# Reading an Interface: A Minibinder Against a Hemerythrin Domain-Containing Protein

The target is a hemerythrin domain-containing protein from Xanthomonadales; the sequence here may be one domain of it. Hemerythrin-like domains are typically helical bundles that hold iron.

Target sequence: MFRFNSRPTEARAAHGDAPAQSATPPTHDPTLIPRLVADHAHLKDLLERLEDLAIHRQYAMIRDTLLQFRDALLRHIEEEEAHLYTPVLHALHDDEPARTRLARAHARMAGIARLAVLFVKHYDGPEVTAATREAFLRDLDVVASLLGDRIELEEMSLYALYARTAAPDAERLCAVG

The binder is a 77-residue minibinder with three helices, and this is the first baseline, meaning the best design so far.

Starting design: MTEREKKVEEFIEKYKEMRERQEKAIRKNPDKLGEHGKEFHEELEDLFDEFGLDSEEFREIAKKIKKLLKEDEEESQ

Co-folded model of the target and the binder:
């Protein structure tokens, strides 16, 4: 016997399971984009510090800085997923081609994050020494290049998409004329 | 094809499968996007531990991933 009431609709509205999936409209948060841009600046600062540490042969500090970079990157991705991608995907529920493009954009950023985690994992043991310094710097340059390209795309296009979907009334007012 | 090249190609094949699974899961249930990301991150760490990549292998994988990103960008234009 299937039961309509065994789907936890009204009782779980107070518990949050059922209504969150279908009724999460875009909500404009004017602090979101500045915070994400600040995260990007912080990530770039950590990558520059890693380069500086290797150049100045301060190998003992590299491991902790790598772990800080990993943690900052993963936290940044989590914030984008929860507060940028999810609301925009919801706002595009009637536009499957746009939802597909956005899901692919997320998968690309997630791929770069995974590669950066692999980079950190490769070097978070006692592997950076005078003998491996050059290899570390080359690998760091690859990671920094990939992240920089992605950050630029986010700041030039994805964040503008958030602004349009999170404030649809402004767009509709412009279209009235 | 060298053993190193085979190792890199196998890693990339599994990475592509993981990316496709994540894309499909996100489209099916975007409200669980964070859960999909964490699960996929854990799967990738397990893959990394399985393969034990050295620095040269990491660079080759990064080049292939960068090429995939450029191909995606060209398709968007």
């Amino acid at each position: 016997m299937f039961r309509f009431n065994s789907r936890p609709t009204e009782a779980r509205a107070a518990h949050g399971d059922a209504p969150a999936q279908s009724a999460t409209p875009p909500t404009h948060d004017p602090t979101l984009i500045p915070r994400l841009v600040a995260d990007h600046a912080h990530l770039k600062d950590l990558l520059e510090r890693l380069e500086d540490l290797a150049i100045h042969r301060q190998y003992a500090m590299i491991r902790d800085t790598l772990l800080q970079f990993r943690d900052a990157l993963l936290r940044h991705i989590e914030e984008e997923e929860a507060h940028l991608y999810t609301p925009v995907l919801h706002a595009l529920h009637d536009d499957e081609p746009a939802r597909t493009r956005l899901a692919r954009a997320h998968a690309r950023m997630a791929g770069i994050a995974r590669l950066a985690v692999l980079f950190v994992k490769h070097y978070d043991g006692p592997e950076v020494t005078a003998a491996t310094r050059e290899a570390f710097l080359r690998d760091l340059d690859v990671v920094a290049s990939l992240l920089g390209d992605r950050i630029e795309l986010e700041e030039m296009s994805l964040y503008a998409l958030y602004a349009r979907t999170a404030a649809p009334d402004a767009e509709r007012l412009c279209a009235v004329g | 094809m060298t053993e190193r090249e085979k190792k890199v190609e196998e890693f990339i094949e599994k990475y592509k499968e993981m990316r496709e699974r994540q894309e499909k899961a996100i489209r099916k249930n975007p409200d669980k996007l964070g859960e999909h990301g964490k699960e996929f991150h854990e799967e990738l760490e397990d893959l990394f531990d399985e393969f034990g990549l050295d620095s040269e292998e990491f660079r080759e994988i990064a080049k292939k991933i960068k090429k995939l990103l450029k191909e995606d960008e060209e398709e968007s234009q």

The target site is built from helices, roughly Glu81 to Leu153. It mixes greasy side chains (Leu89, Leu115, Leu118, Phe119, Val142, Leu146) with many positive ones (Arg99, Arg104, Arg108, Arg114, Lys121) and a few acids (Glu81, Asp139, Asp149). A binder therefore meets both oily and charged ground.

Every structure and every verdict below is computed from a modelled interface, not measured, so real binding remains unknown.

## 1. E45D/F58L

What happens when helix 2 gets a shorter acid at position 45, and helix 3 swaps an aromatic ring for a smaller greasy side chain at position 58?

Result: The pair is predicted to be deleterious, and the baseline stays. In the baseline, the binder's Phe58 packs against the target's Leu115, Leu118, Phe119, Asp139 and Val143, while Glu45 only grazes Val117 and Lys121. The candidate has no placement the model trusts. Losing the ring at 58 may matter more, since Glu45 has little contact to lose, but the two mutations are not separated.

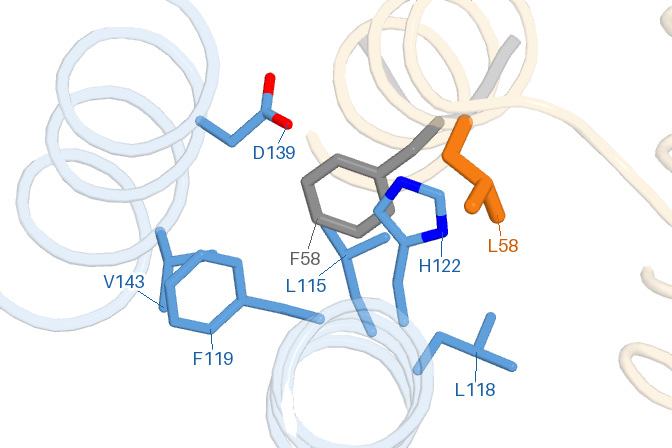
F58L, with the old side chain in gray and the new one in orange, near the target's Leu115, Leu118, Phe119 and Asp139 in blue, the variant laid onto the earlier design's pose. Here and below, any dashes link polar atoms that lie close in one sampled model; some don't hold up in repeat predictions, and the text doesn't count them.

## 2. D31E/F40L

Can the loop acid at 31 grow longer while helix 2 trades Phe40 for leucine?

Result: The candidate is predicted to be neutral, so the baseline stays. Binder residue 40 packs on the target's Arg114 either way. Residue 31 moves from a slight touch on Thr86 to a slight touch on His90, and the binder's Glu73 gains packing on Leu153. A plausible reason is that both mutations keep the basic character of the side chain, acidic at 31 and greasy at 40.

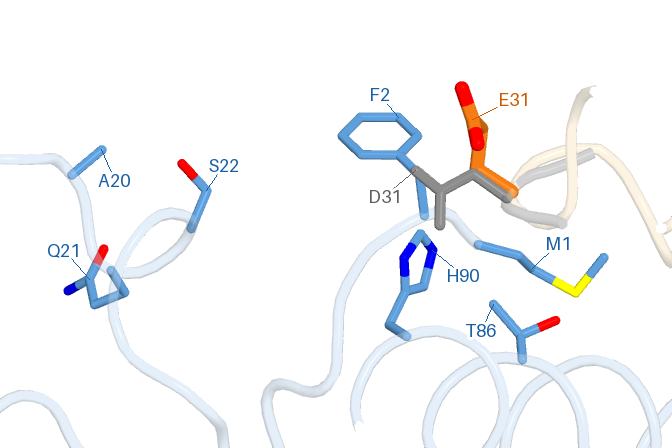
D31E, shown near the target's Thr86 and His90.

## 3. D54S

Does the loop at position 54 need its negative charge, or will a small polar serine do?

Result: By the model, this candidate scores level with the baseline, which is kept. Both Asp54 and Ser54 make only marginal contact with the target's His122. Elsewhere, the binder's His41 stops packing on Val117. The charge at 54 seems to do little here, probably because the residue sits at the edge of the contact.

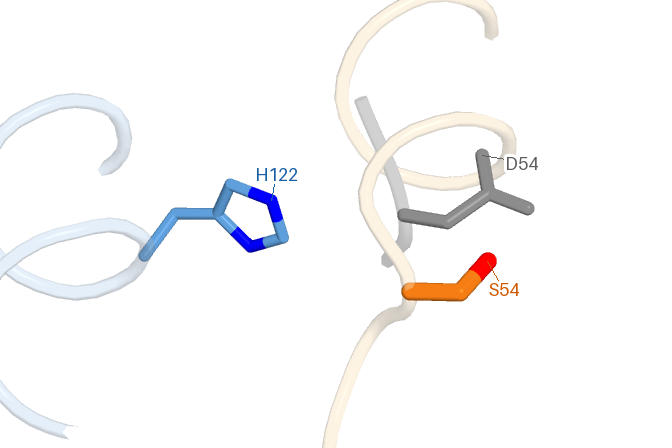
D54S, shown beside the target's His122.

## 4. K38A/I61A

Two side chains are cut back to alanine, a lysine on helix 2 and an isoleucine on helix 3. How much do they carry?

Result: No real change is predicted, and the baseline remains. Lys38 loses its salt bridge to the target's Glu78, while residue 61 has no steady target contact before or after. Other contacts shuffle: the binder's Phe40 leaves Arg114 for Ala110, Phe48 trades Lys121 for Leu115, His41 leaves Val117, and Arg19 comes near Arg108, a like charge. The Glu78 salt bridge looks dispensable, perhaps because these shifts offset its loss.

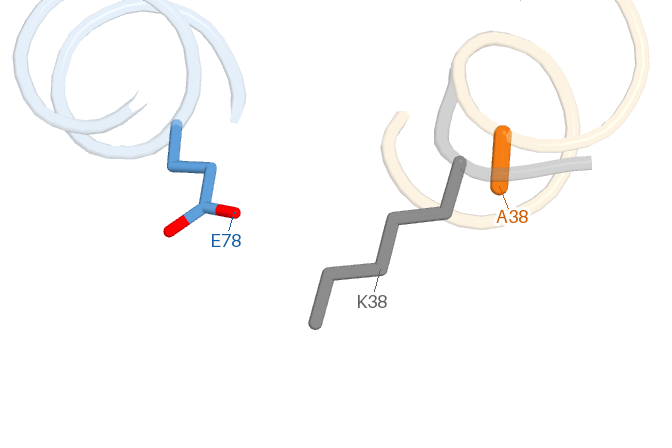
K38A, shown beside the target's Glu78.

## 5. E23D/L33P

What if helix 1 shortens its acid at 23, and helix 2 takes a proline in place of Leu33?

Result: The modelled interface neither improves nor deteriorates appreciably, so the baseline carries on. That is surprising on contacts alone. Glu23 gives up both its packing and its salt bridge with the target's Arg104, and residue 33 keeps His106 but loses Tyr85 and Leu89. The contacts do not explain why so much can go at so little predicted cost.

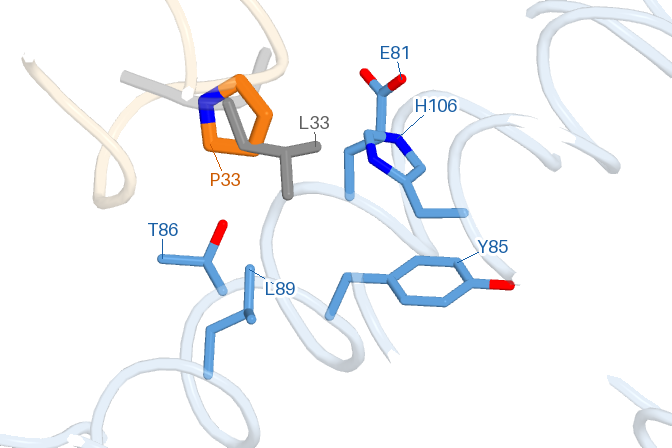
L33P, shown near the target's Tyr85, Leu89 and His106.

## 6. F40L/F58L

Both helix 2 and helix 3 now exchange a phenylalanine for leucine. Is leucine greasy enough in both places?

Result: The candidate scores below the baseline, which is retained. Phe40 starts out packed on the target's Arg114, and Phe58 on Leu115, Leu118, Phe119, Asp139 and Val143; afterwards the model finds no reliable placement. F40L was tolerated alongside D31E, so suspicion falls on F58L, where leucine is smaller and lacks the ring. That remains an inference, because F58L has not been tried alone.

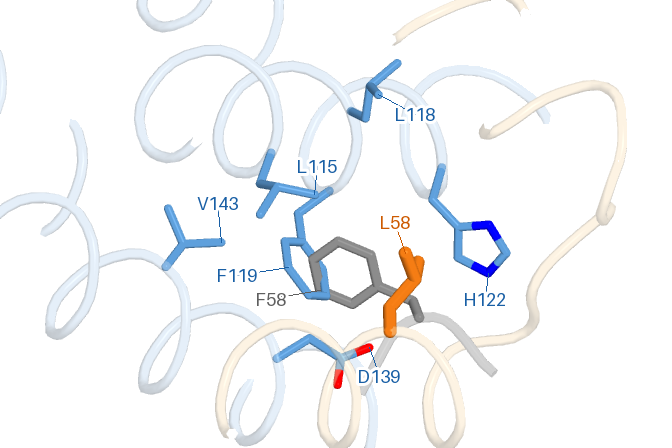
F58L, shown near the target's Leu115, Leu118, Phe119 and Val143.

## 7. Y15V/D49L

Helix 1 loses an aromatic ring at 15, and helix 2 loses a negative charge at 49. Can greasy replacements stand in?

Result: This candidate is less likely to bind, by the model, and the baseline stands. Asp49 forms a salt bridge with the target's Lys121, which leucine cannot do, while Tyr15 only brushes Gly111. The new pose is not dependable, so no new contacts can be read from it. The missing charge is a reasonable suspect, but Y15V could contribute too.

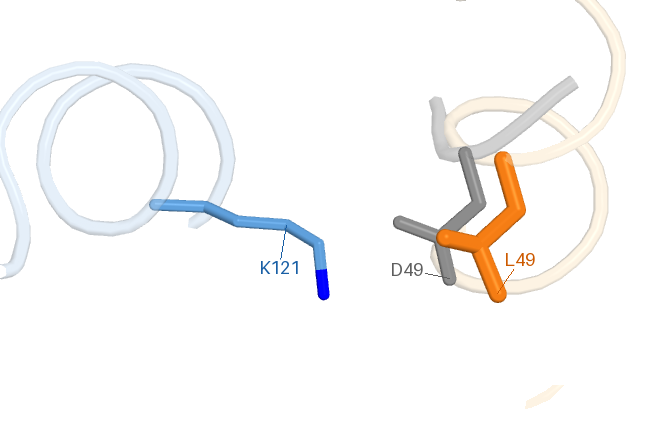
D49L, shown beside the target's Lys121.

## 8. E23K/D49E

Position 23 on helix 1 flips from negative to positive, while position 49 on helix 2 keeps its charge on a longer side chain. Which way does the balance go?

Result: The pair is expected to hurt, and the baseline is unchanged. Glu23 pairs with the target's Arg104, and Asp49 with Lys121; the candidate yields no confident placement. A lysine at 23 would set positive against positive, which likely counts against it. The longer acid at 49 cannot be cleared, though, since the two arrive together.

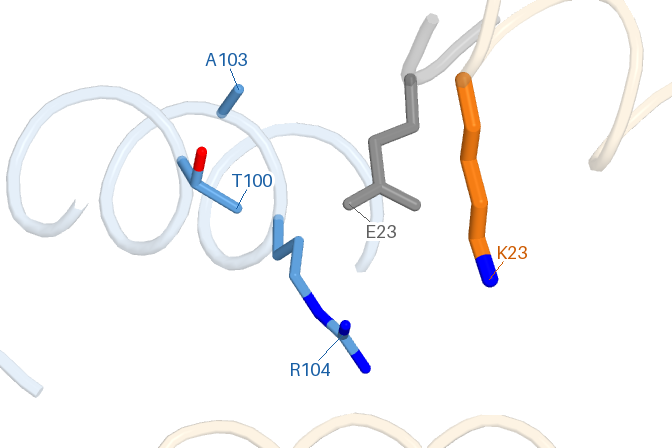
E23K, shown near the target's Thr100, Ala103 and Arg104.

## 9. D31E/L33F

The loop acid at 31 lengthens again, this time beside a larger, aromatic side chain at 33 on helix 2. Does more greasy surface help?

Result: The modelled interface deteriorates, so the baseline holds. Leu33 packs against the target's Tyr85, Leu89 and His106, and Asp31 lightly touches Thr86; the candidate's own placement is too uncertain to read. D31E was tolerated beside F40L, so L33F is the likelier problem, perhaps because phenylalanine is too bulky for this spot.

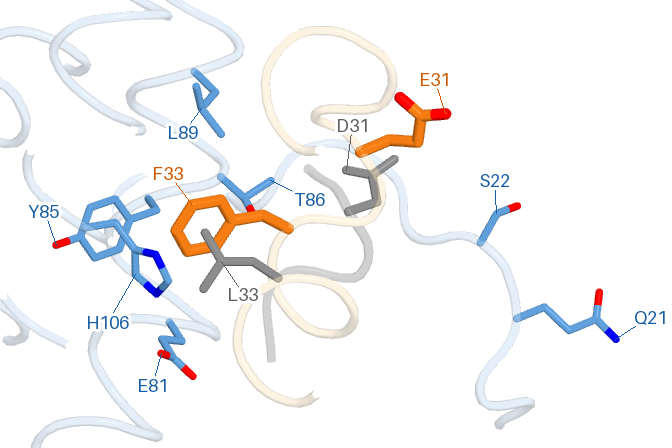
L33F and D31E, shown near the target's Tyr85, Thr86, Leu89 and His106.

## 10. Y15K

What does helix 1 lose, or gain, when the aromatic Tyr15 becomes a positively charged lysine?

Result: This single mutation is predicted to be deleterious, and the baseline stays. Tyr15 makes only slight contact with the target's Gly111, so contacts alone explain little, and the model cannot place the candidate with confidence. One possible reason is the lost aromatic ring, which Y15V also removed.

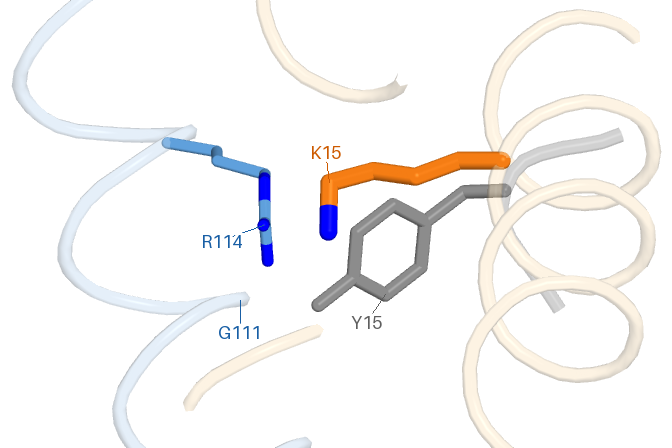
Y15K, shown near the target's Gly111 and Arg114.

## 11. I61F

Isoleucine 61 on helix 3 becomes a larger, aromatic phenylalanine. Is extra bulk useful here?

Result: The candidate is predicted to be neutral, leaving the baseline in place. Ile61 has no steady contact, whereas Phe61 packs on the target's Leu115. In exchange, the binder's Phe48 loses Lys121 and Phe58 loses Asp139. The new greasy contact may simply be offset by those losses.

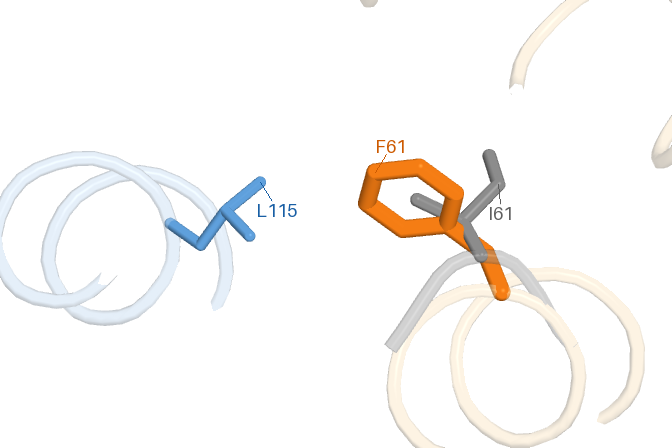
I61F, shown beside the target's Leu115.

## 12. S55F

At the start of helix 3, a small polar serine gives way to a large aromatic ring. Will position 55 accept it?

Result: The candidate scores below the baseline, which is kept. Ser55 hydrogen-bonds to the target's His122 through its backbone, and to Tyr123 and Asp139 through its side chain. With Phe55 the model has no trustworthy pose. Phenylalanine's side chain cannot form those hydrogen bonds and is much bulkier, so either effect could be responsible.

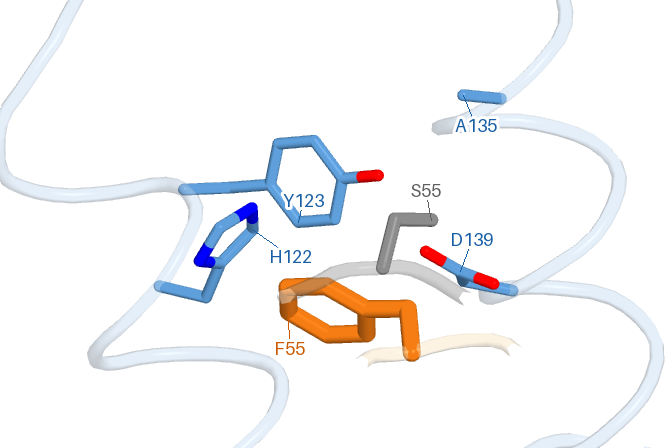
S55F, shown near the target's His122, Tyr123 and Asp139.

## 13. A62L/K63E

Helix 3 gains a larger greasy side chain at 62 and swaps positive for negative at 63. What do these neighbours do together?

Result: The pair is predicted to be beneficial and becomes the new baseline. Ala62 packs only on the target's Leu115; Leu62 reaches Leu115, Asp139 and Val142. Residue 63 goes from no steady contact to a light touch on Val142. Some contacts disappear: Ser55 to Tyr123, Phe58 to Leu115, and the Arg59 salt bridge with Asp139. Extra greasy surface at 62 probably helps, though K63E may share the credit.

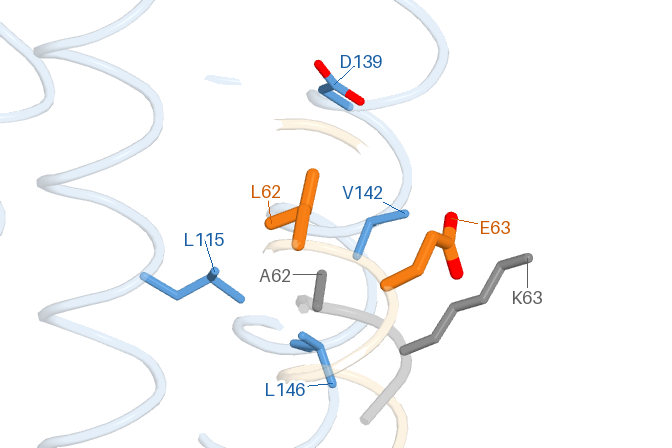
A62L and K63E, shown near the target's Leu115, Asp139, Val142 and Leu146.

## 14. E10K/R27K

Helix 1 now reverses a charge at 10 and exchanges one positive side chain for another at 27. Can such changes matter?

Result: The candidate scores above the baseline and replaces it. Neither position has a steady target contact, before or after. Elsewhere, the binder's Glu45 gains packing on Lys121, and His41 loses Leu74. These contacts do not explain the gain, nor do they show which mutation brings it.

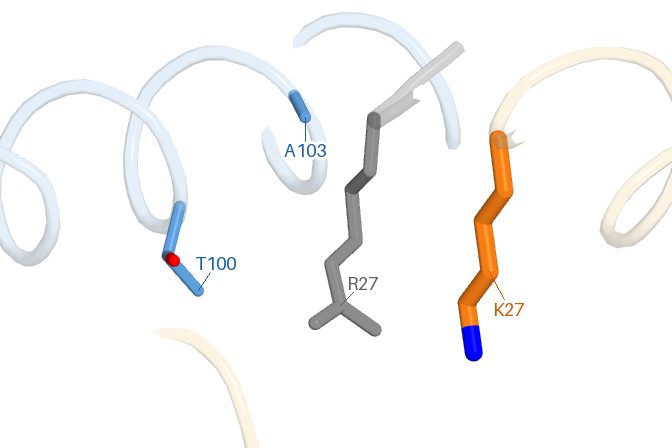
R27K, shown near the target's Thr100 and Ala103.

## 15. L69S/E73Y

Late in helix 3, a greasy leucine becomes a small polar serine, and an acid becomes an aromatic tyrosine. Is this a fair trade?

Result: The pair is expected to hurt, so the baseline from E10K/R27K remains. Leu69 packs on the target's Gly111 and Ile112, but Ser69 barely reaches Gly111. Residue 73 shifts from Arg108 to Arg104, and the binder's Ser76 loses its hydrogen bond to Arg108. Serine offers less greasy surface, a likely cost, though the loss of the acid at 73 may add to it.

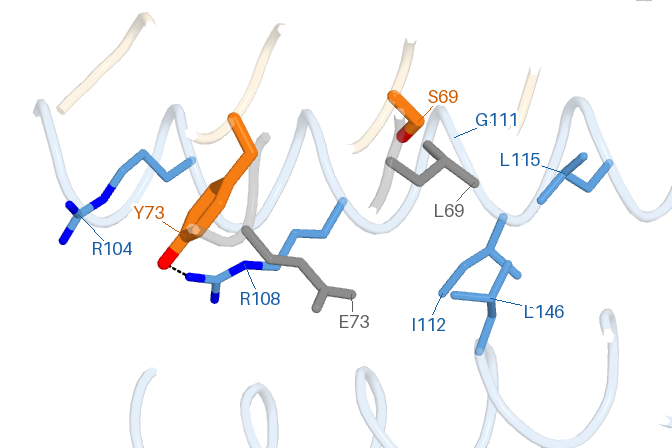
L69S and E73Y, shown near the target's Arg104, Arg108, Gly111 and Ile112.

## 16. G37A

Glycine 37 on helix 2 gains a single methyl group. How much can so small a mutation do?

Result: It is predicted to be strongly beneficial, far above the old baseline, and it becomes the new one. Residue 37 goes from no steady contact to a slight one with the target's His106 and Ala110. The whole pose shifts: the binder's Glu23 forms a salt bridge with Arg104, Ile26 packs on Ala103, and Pro30 packs on Arg99. Packing is lost from Phe40 to Arg114, His41 to Val117 and Glu45 to Lys121. The small nonpolar methyl may favor this new arrangement, but its own contact is too slight to explain so large a gain.

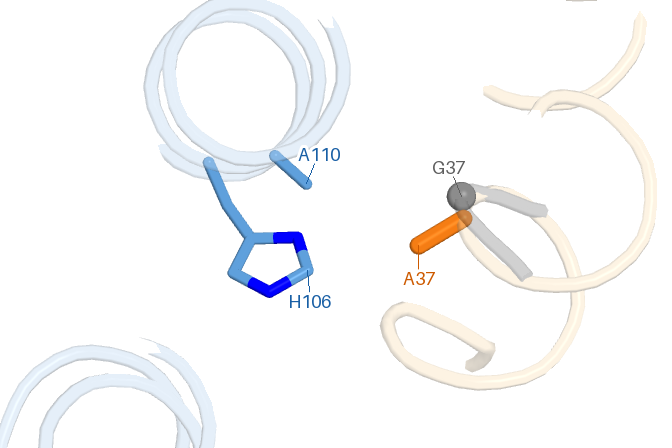
G37A, shown near the target's His106 and Ala110, with the old binder laid onto the new pose.

## 17. D31E/F58N

The loop acid at 31 lengthens once more, while the ring at 58 on helix 3 gives way to a small polar asparagine. What becomes of the interface?

Result: The candidate scores far below the baseline, which is kept. Asp31 loses its salt bridge with the target's Arg99, and Glu31 only grazes Arg138. Phe58 packs on Phe119, His122 and Asp139, whereas Asn58 lands against Ala103 and Arg104 in a different pose. Replacing a greasy ring with a polar side chain is a likely contributor, but losing the Arg99 salt bridge may matter too.

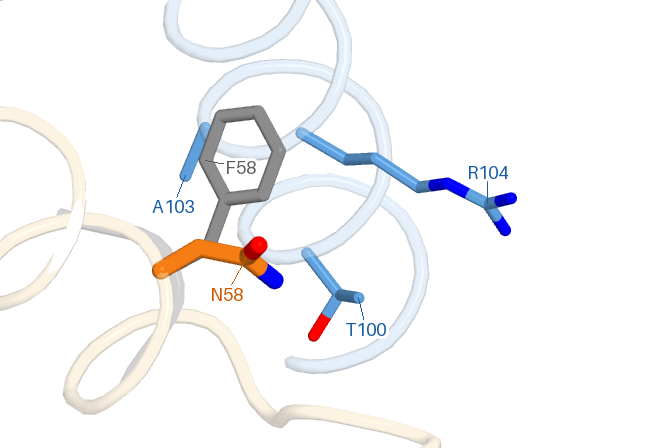
F58N, shown near the target's Thr100, Ala103 and Arg104, with the old binder laid onto the new pose.

## The best design

The best design overall is the G37A candidate, which also carries E10K, R27K, A62L and K63E. It is predicted to be far better than the start, with a confidently modelled interface.

Final design: MTEREKKVEKFIEKYKEMRERQEKAIKKNPDKLGEHAKEFHEELEDLFDEFGLDSEEFREILEKIKKLLKEDEEESQ

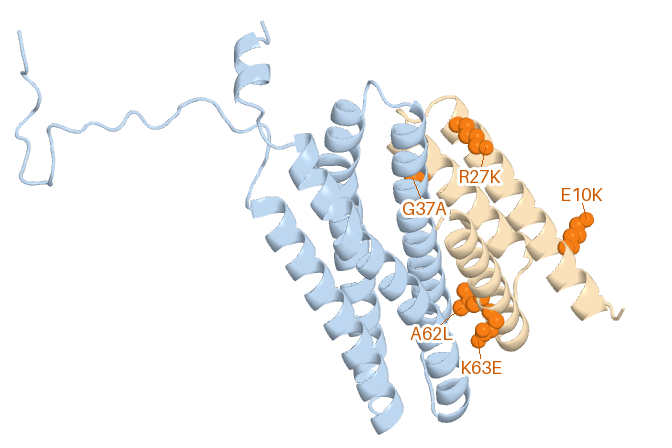
The whole final complex, with the target in pale blue, the binder in pale orange, and the side chains that differ from the start as orange spheres.

## What this target wants from a binder

The predictions favor a greasy core framed by matched charges. At 58, they favor phenylalanine: leucine twice and asparagine once all score lower, though always with a partner mutation. In the best design this ring meets the target's Phe119, His122 and Asp139. Leucine suits 62, where it arrives with K63E, and 69, where serine is tried only alongside E73Y. At 33, leucine serves well; proline costs little in its pairing, but bulkier phenylalanine appears unwelcome.

Around the core, acids suit the target's positive side chains. In the best design, Glu23 pairs with Arg104, Asp31 with Arg99, Glu45 and Asp49 with Lys121, and Asp72 with Arg108. Not every such contact is essential, since E23D loses its own without a predicted penalty. Lysine at 23 looks risky, as do changes at 49, although neither is tested alone.

The single mutations give the cleanest lessons. Alanine is strongly favored over glycine at 37, tyrosine over lysine at 15, and serine over phenylalanine at 55, even though Ser55 has no listed contact in the best design. Positions 54 and 61 are more forgiving. What to avoid, then, is bulk at 33 or 55, a polar side chain in the greasy core, and positive charge facing the target's arginines. E10K/R27K adds a caution: a predicted gain can come from positions whose contacts offer no explanation.